# Side chains at the interface of a minibinder and a helix-turn-helix regulator

The target was a helix-turn-helix transcriptional regulator from Kitasatospora, or possibly one domain of it. All structures and binding outcomes here were computed predictions, and none came from an assay.

Target sequence: MNEMTARVRAKRFSREALAQLPPALLVADANRLLDLTRTTGYRMIHEGTYPCAVLKVGDQHRVVTADLLRVLDLPDLAIRQRIASLPPAIRLPDANELLSLSRTTGYKLARAGQYPCSVLRVGSEYRVRKHELQRLLQVRDLPAEVAA

Starting minibinder, 93 residues: MTPVEKFKSLISDPALDELIEIAKKAEEEGIKFPEDAVEILEAMKEGLSEVKKESPENQEKGYEILYFMRKDEFGSQGMSDEEFEKLLEKVNQ

Predicted starting complex, target first:
């Protein structure tokens, strides 16, 4: 293993790198973190043997970051803090960002009734319940002593 | 025809070779094209080679896996089924 390869792997699991992970990962990114080839990763998803939870979002897939971190025995504090700071009714653009969806894709899914969790219509806008996203993304509440 | 059946009818080793060359040229010239396209297409080419060694029943599953790979990798970057299929149709001419 050359020095550059070793540095990339070490940085991949640093506190800073973990804090940058979205709560729902693209399959390609999850595969990189799990050291899986593209074909192996997609085969495992197709067969239902992927190492951690996978969400179907429209016709695409997302890997649940909190579950991936648990499988790897790594902390998910940054994800819990990010979601804890959100209001109980989350604006659709913010929900899309948590799910690694583009604004356009998220809106199309919400209109079609194909969003991965229940969507509230508030006037001309959409909202998503934080509790629904927490369940979907497997993000537990932050203990009071850690939240301070 | 299902999206997987359409994909299967269009995908081939020569078509993937042509798309790889298109992706390489787009990267060299700075033309907008899906990120990591060469790596993705090369993985699909390797996967297709393995699929063709399988029994007919397992080949169908193999094509499904390749379809899902393309859909997630390119679809997440805004390339629809129709756009990818048009590229395949063009290089198959």
């Amino acid at each position: 293993m050359n020095e550059m390869t070793a540095r990339v792997r070490a940085k991949r699991f640093s506190r800073e790198a973990l804090a940058q992970l979205p709560p729902a990962l693209l399959v390609a990114d999850a595969n990189r973190l799990l050291d899986l080839t593209r074909t192996t990763g997609y085969r495992m998803i197709h067969e239902g043997t992927y190492p951690c939870a996978v969400l179907k979002v429209g016709d695409q897939h997302r890997v649940v970051t909190a579950d991936l971190l648990r499988v790897l025995d790594l902390p998910d504090l940054a994800i819990r803090q990010r979601i804890a700071s959100l209001p109980p009714a989350i604006r659709l653009p913010d929900a899309n960002e948590l799910l690694s969806l583009s604004r356009t894709t998220g809106y199309k899914l919400a209109r079609a009734g194909q969003y991965p969790c229940s969507v509230l219509r508030v006037g001309s806008e959409y909202r998503v319940r934080k509790h629904e996203l927490q369940r979907l993304l497997q993000v537990r509440d932050l203990p009071a002593e850690v939240a301070a | 025809m299902t999206p997987v059946e359409k994909f299967k009818s269009l995908i081939s080793d020569p078509a993937l070779d042509e798309l790889i060359e298109i992706a390489k040229k787009a990267e060299e010239e700075g033309i907008k094209f899906p990120e990591d396209a060469v790596e993705i297409l090369e993985a699909m080419k390797e996967g297709l080679s393995e699929v063709k060694k399988e029994s007919p029943e397992n080949q169908e599953k193999g094509y499904e896996i390749l379809y899902f790979m393309r859909k997630d990798e390119f679809g997440s970057q805004g390339m629809s089924d129709e756009e990818f299929e048009k590229l395949l149709e063009k290089v198959n001419q």

The target's site combined a helical face, bearing R38, T39, Y42, R43 and H46, with a loop and strand running from D59 to R62. The binder met it mainly through helices 3 and 4. Each trial altered the reference, meaning the best design so far, and was compared with it.

## Around target R38, Y42 and the strand

Trial 1 combined E39Q and D72L. Binder E39 had formed a salt bridge with target R38, while D72 had lain against target Y42, Q60 and H61, hydrogen bonding to H61, backbone included. There was reason to expect far weaker binding. No reliable complex emerged, plausibly because glutamine lacks the charge and leucine's side chain cannot hydrogen bond.

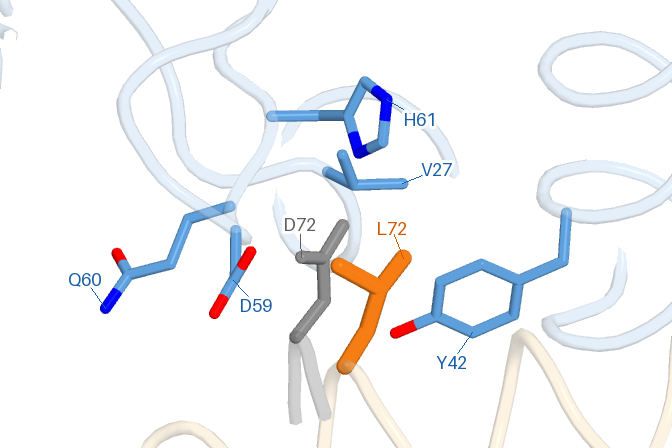
D72L is shown with the old side chain gray, the new one orange, and target residues including Y42, Q60 and H61 blue. Only one of the repeated predictions is pictured each time, with dashes for its possible hydrogen bonds; the text follows the consensus of the predictions, so the two can differ.

Trial 2 paired D72M, at the same strand contact, with E73I, replacing a glutamate that had bridged to target R38 and rested on Y42. The variant was predicted to be strongly affinity-reducing. Its placement was uncertain, perhaps because hydrocarbon and thioether groups could not replace the acids' polar bonds.

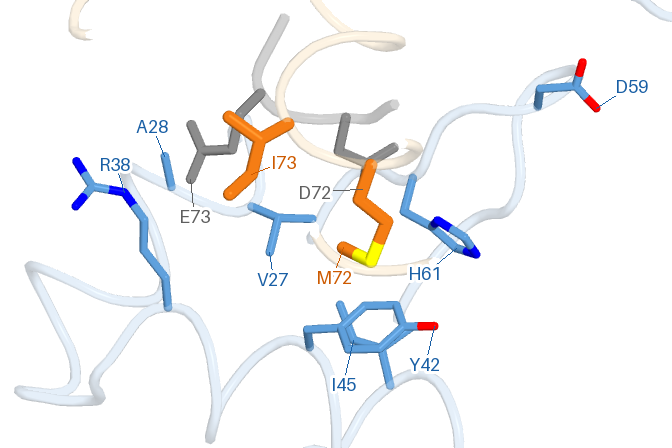
D72M and E73I appear with target R38, Y42 and H61.

Trial 3 introduced M69Y and S76W. Binder M69 had nestled among target R38, T39 and Y42, and S76 had grazed target L26 and Q60. With these substitutions, the binder was expected to bind far less tightly. No convincing arrangement was found; either large ring may have crowded the interface.

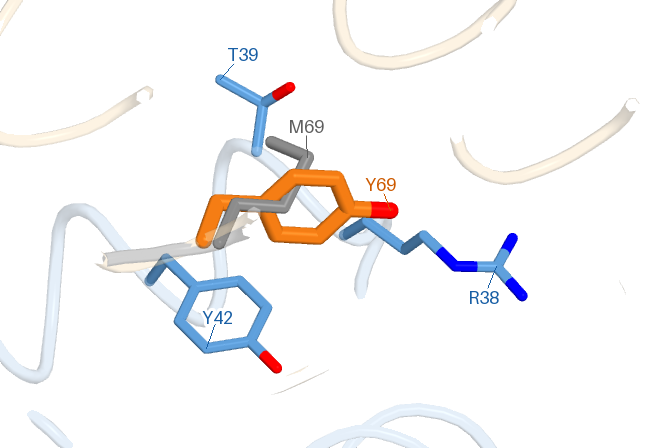
M69Y is overlaid on the earlier design's pose beside target R38, T39 and Y42.

Trial 4 made F68Q, where the ring had touched target H46, and E73L, at the contact with target R38 and Y42. The computed affinity trailed the reference's by a wide margin. The binding mode was unresolved, and lost aromatic packing, lost charge or both could have been responsible.

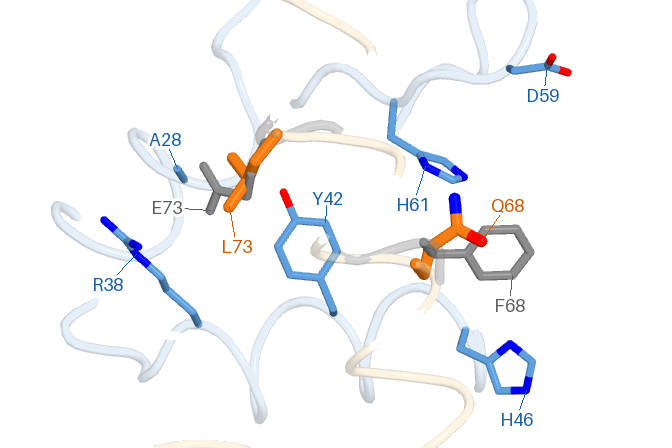
F68Q and E73L are drawn with target R38, Y42 and H46.

Trial 5 evaluated E39Y and K71Y, replacing the salt-bridge partners of target R38 and D59, respectively. This binder was predicted to bind much more weakly. It could not be placed reliably, possibly because neutral tyrosines preserved neither charge pair.

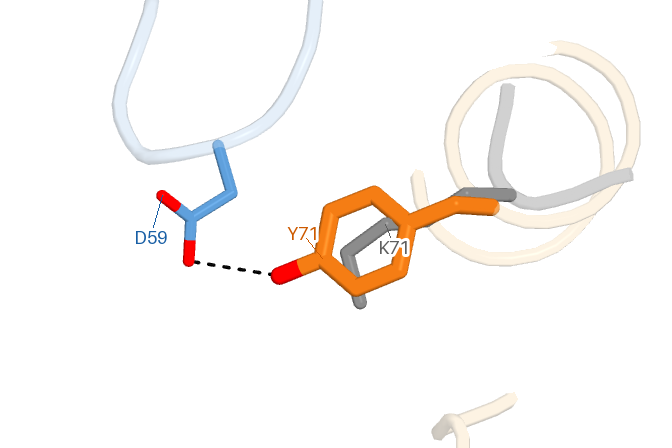
K71Y is shown beside target D59.

Trial 6 joined D72H to E73L, again replacing the acids that had engaged target H61 and R38. The calculations gave reason to expect weaker binding. Histidine can hydrogen bond, but without a trustworthy complex there was no evidence that it took over aspartate's role.

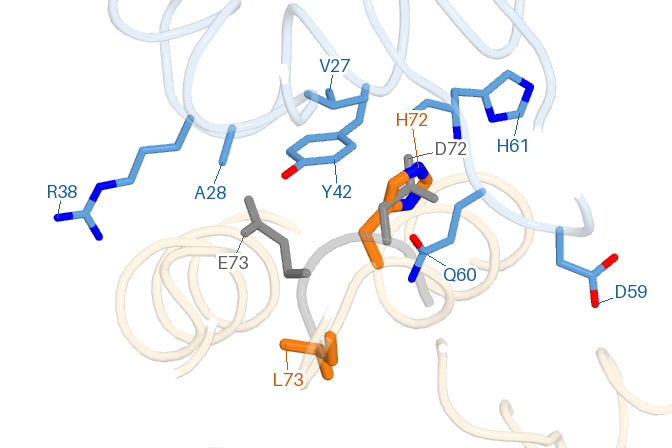
D72H and E73L appear with target R38, Y42, Q60 and H61.

## Helices 3 and 4 along the target's arginines

Trial 7 made G47L in helix 3 and E89K in helix 5, where neither original residue had kept steady contact with the target. The pair was modelled as affinity-enhancing and entered the reference. Binder L47 brushed target T39 and R43, while K89 made no lasting contact. Elsewhere, binder E50 gained a salt bridge to target R43, binder M69 lost its packing against target T39, and binder D81 approached the like-charged target D59. Leucine may have steadied a helix that glycine left flexible, although its effect was not separated from that of E89K.

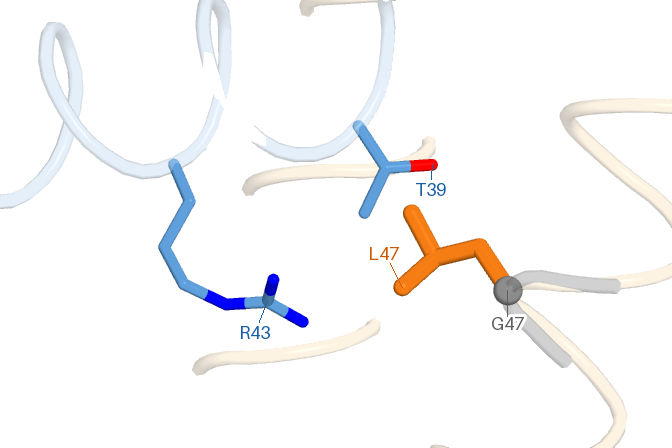
G47L is drawn with target T39 and R43.

Trial 8 combined K71L and E73K. Binder K71 had paired with target D59, and E73 with target R38 while also hydrogen bonding to Y42. The binder was expected to hold far less tightly. No dependable complex formed in the model, and a lysine facing target R38 may have turned attraction into repulsion.

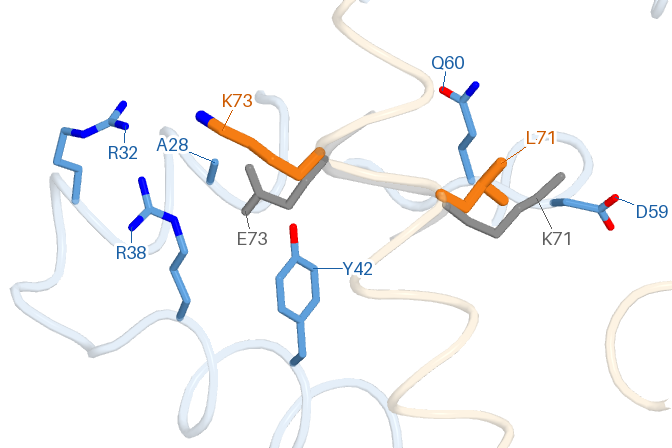
K71L and E73K appear with target R38, Y42 and D59.

Trial 9 brought together I65D, where isoleucine had sat against target Y42, R43 and H46, and D72Y, at the hydrogen bonds to target H61. Predicted affinity fell far short of the reference's. The new contacts were indeterminate, but burying a charge and fitting a ring into aspartate's space could both have been costly.

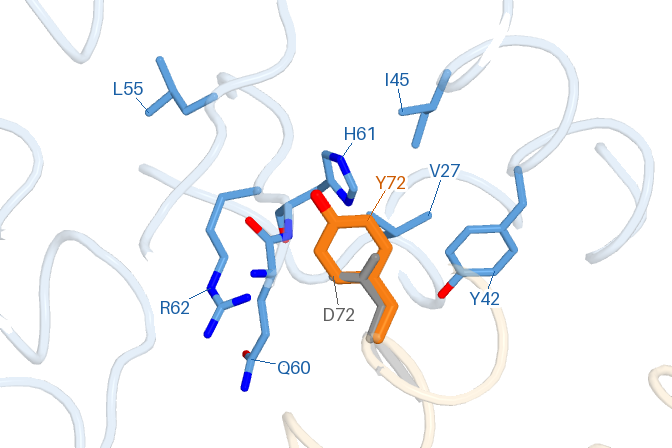
D72Y is overlaid on the earlier design's pose near target Y42, Q60 and H61.

Trial 10 evaluated E35L, at a loop position without steady target contact, and I40D, where isoleucine had leaned on target R38. This binder was computed to bind far more weakly. Binder D40 did form a salt bridge with target R38, while binder K61 lost its packing against target H46. The added charge pair apparently did not repay the lost nonpolar contact, though E35L could also have contributed.

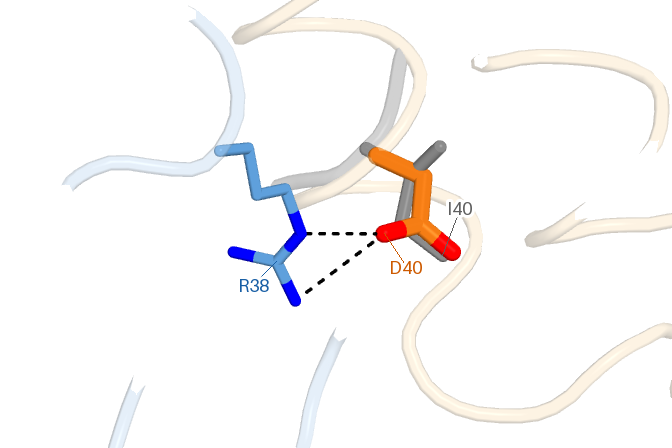
I40D is shown beside target R38.

Trial 11 made S49E in helix 3 and E54S in a loop; neither position had consistently touched the target. There was reason to expect stronger binding, and both substitutions were carried forward. The new residues also lacked steady contacts, so the interface did not explain the gain.

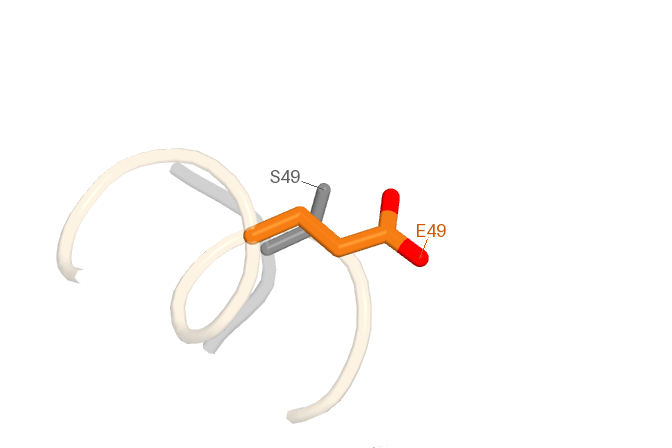
S49E is shown with no target residue near enough to draw.

Trial 12 paired E50R, at the salt bridge to target R43, with E64D, at a hydrogen bond to target H46. The variant was predicted to be roughly affinity-neutral, and the reference stayed unchanged. Binder R50 only skimmed target T39, while D64 kept the hydrogen bond and rested against target H46. The bridge therefore seemed dispensable, at least in this pairing.

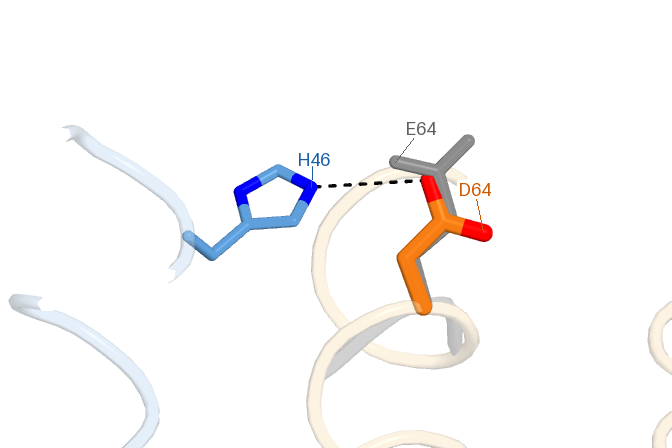
E64D is drawn with target H46.

Trial 13 introduced Y67R, where tyrosine had lightly touched target D59, and E73S, at the link to target R38 and Y42. With this pair, much looser binding was expected. The complex was poorly defined; serine, short and uncharged, probably could not stand in for glutamate.

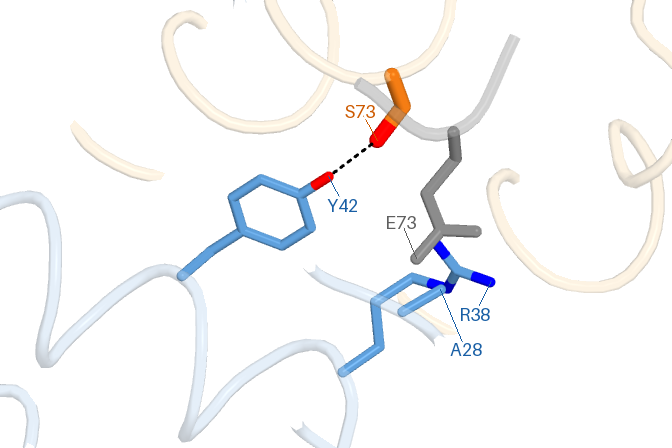
E73S appears with target A28, R38 and Y42.

Trial 14 combined E39Q and I40K, replacing a salt bridge and a nonpolar contact with target R38. The modelled affinity lagged far behind the reference's. No clear binding mode remained, perhaps because removing an acid and adding a base made this patch inhospitable to arginine.

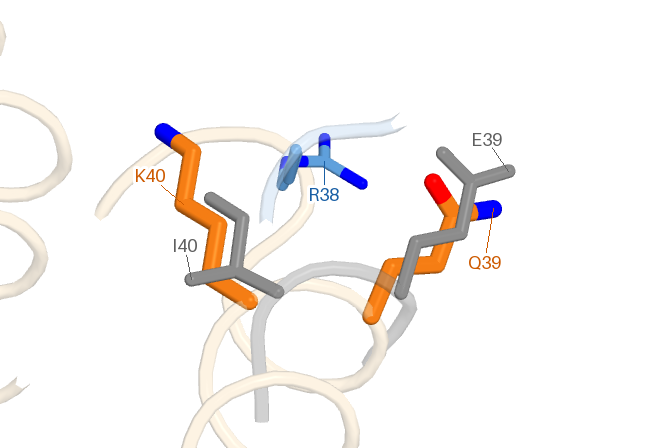
E39Q and I40K are shown beside target R38.

## The helical face from target H46 to R38

Trial 15 evaluated L41F and F68I. Binder L41 had made no steady target contact, while F68 had lain against target I45, H46 and H61. This binder was predicted to bind more strongly and became the reference. Binder I68 settled against target Y42, H46 and H61, and the G75 backbone regained a hydrogen bond to target Q60 seen in the starting design. The smaller isoleucine may have seated helix 4 better, or F41, still without steady target contact, may have helped from within the binder.

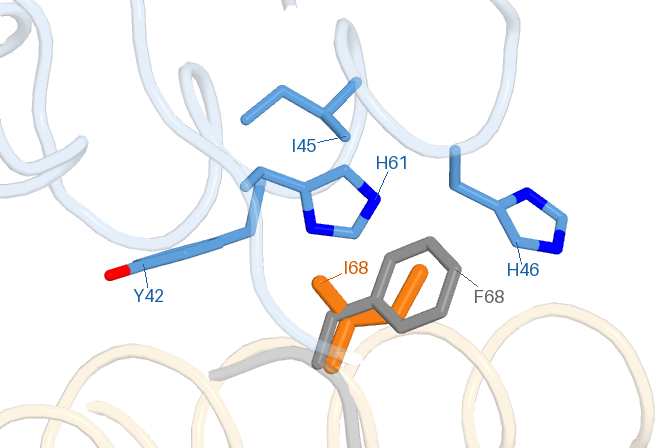
F68I is drawn with target Y42, I45, H46 and H61.

Trial 16 made I68M, at that same patch, and S76N, where serine by then rested on target L26. There was reason to expect weaker binding. Yet binder M68 additionally reached target I45, and N76 kept the contact with target L26 while hydrogen bonding to R62. The contacts did not explain the decline, although ordering a flexible methionine may have carried a cost.

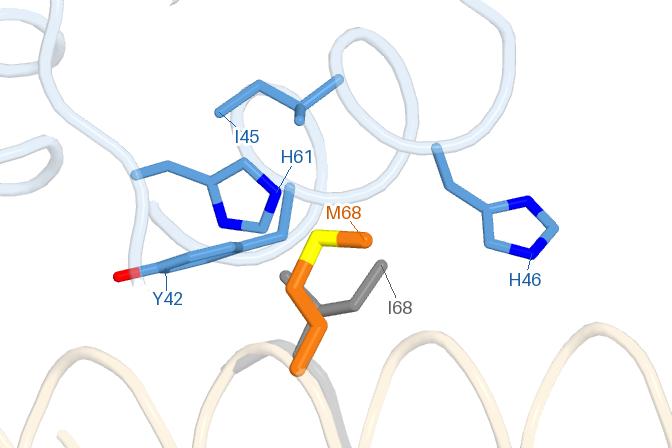
I68M appears with target Y42, I45, H46 and H61.

Trial 17 paired A43Q, where alanine had fitted against target R38, with E64S, at the hydrogen bond to target H46. The change was computed to be sharply affinity-reducing. The binder's position was left in doubt; glutamine may have been too bulky, or serine too short for a bond that both glutamate and aspartate had made.

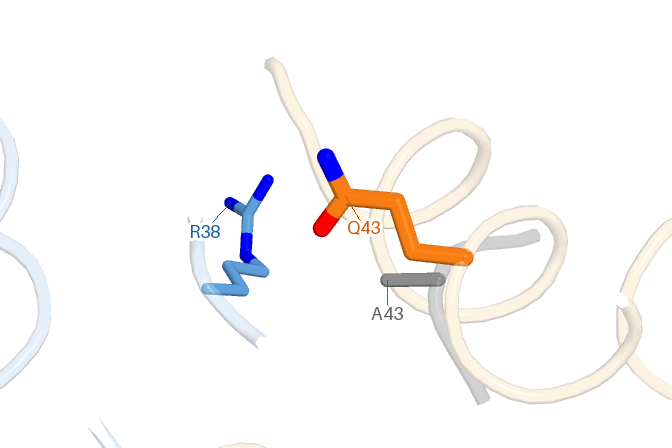
A43Q is overlaid on the earlier design's pose beside target R38.

Trial 18 combined D36N and E73M. Both acids had formed salt bridges with target R38 in the reference, and E73 had also engaged target Y42. The binder was expected to bind far less tightly. No credible complex emerged, consistent with target R38 needing negative charge nearby.

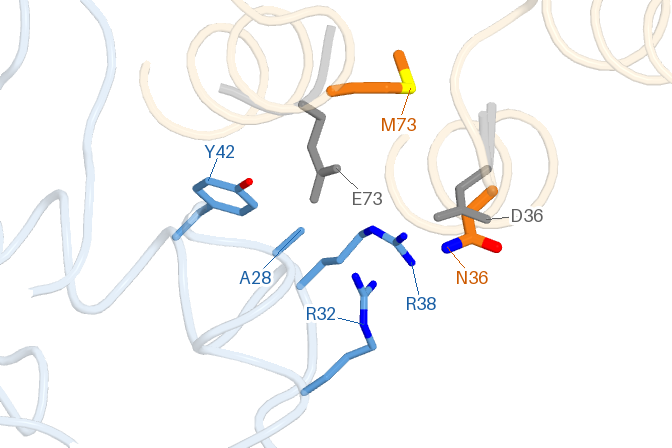
D36N and E73M are overlaid on the earlier design's pose near target R32, R38 and Y42.

## The interface as a whole

The best design came from trial 15 and carried L41F, G47L, S49E, E54S, F68I and E89K. Its interface was confidently modelled, and its predicted binding was far better than the starting design's.

Final sequence: MTPVEKFKSLISDPALDELIEIAKKAEEEGIKFPEDAVEIFEAMKELLEEVKKSSPENQEKGYEILYIMRKDEFGSQGMSDEEFEKLLKKVNQ

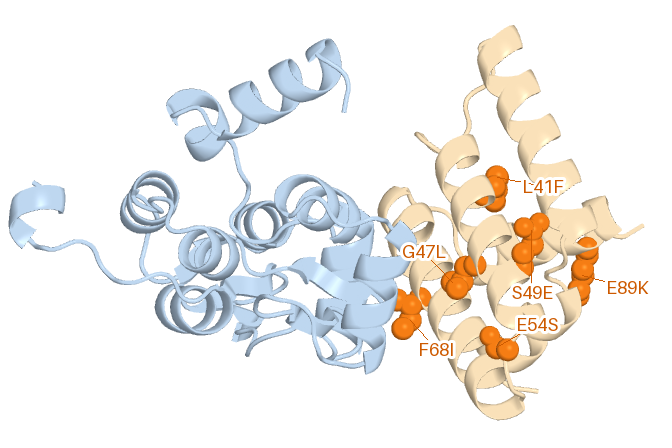
The final complex shows the target in pale blue and the binder in pale orange, with side chains changed from the start as orange spheres.

The predictions favored acids at binder positions 72, hydrogen bonding to target H61, and 73, engaging target R38 and Y42. Every variant that replaced either fared worse. Around target R38, they favored further negative charge from binder D36 and perhaps E39, whose bridge was absent from the final model, alongside nonpolar I40, M69 and small A43.

Toward target Y42 and H46, the preferred binder had isoleucines at 65 and 68 and an acid of either length at 64. It also kept K71 opposite target D59 and placed L47 against target T39.

The predictions disfavored variants with charges at binder positions 40 or 65, or large rings at 69, 71, 72 or 76, and extra contacts alone did not ensure improvement. Because substitutions always came in pairs, each preference for a single position remained an inference.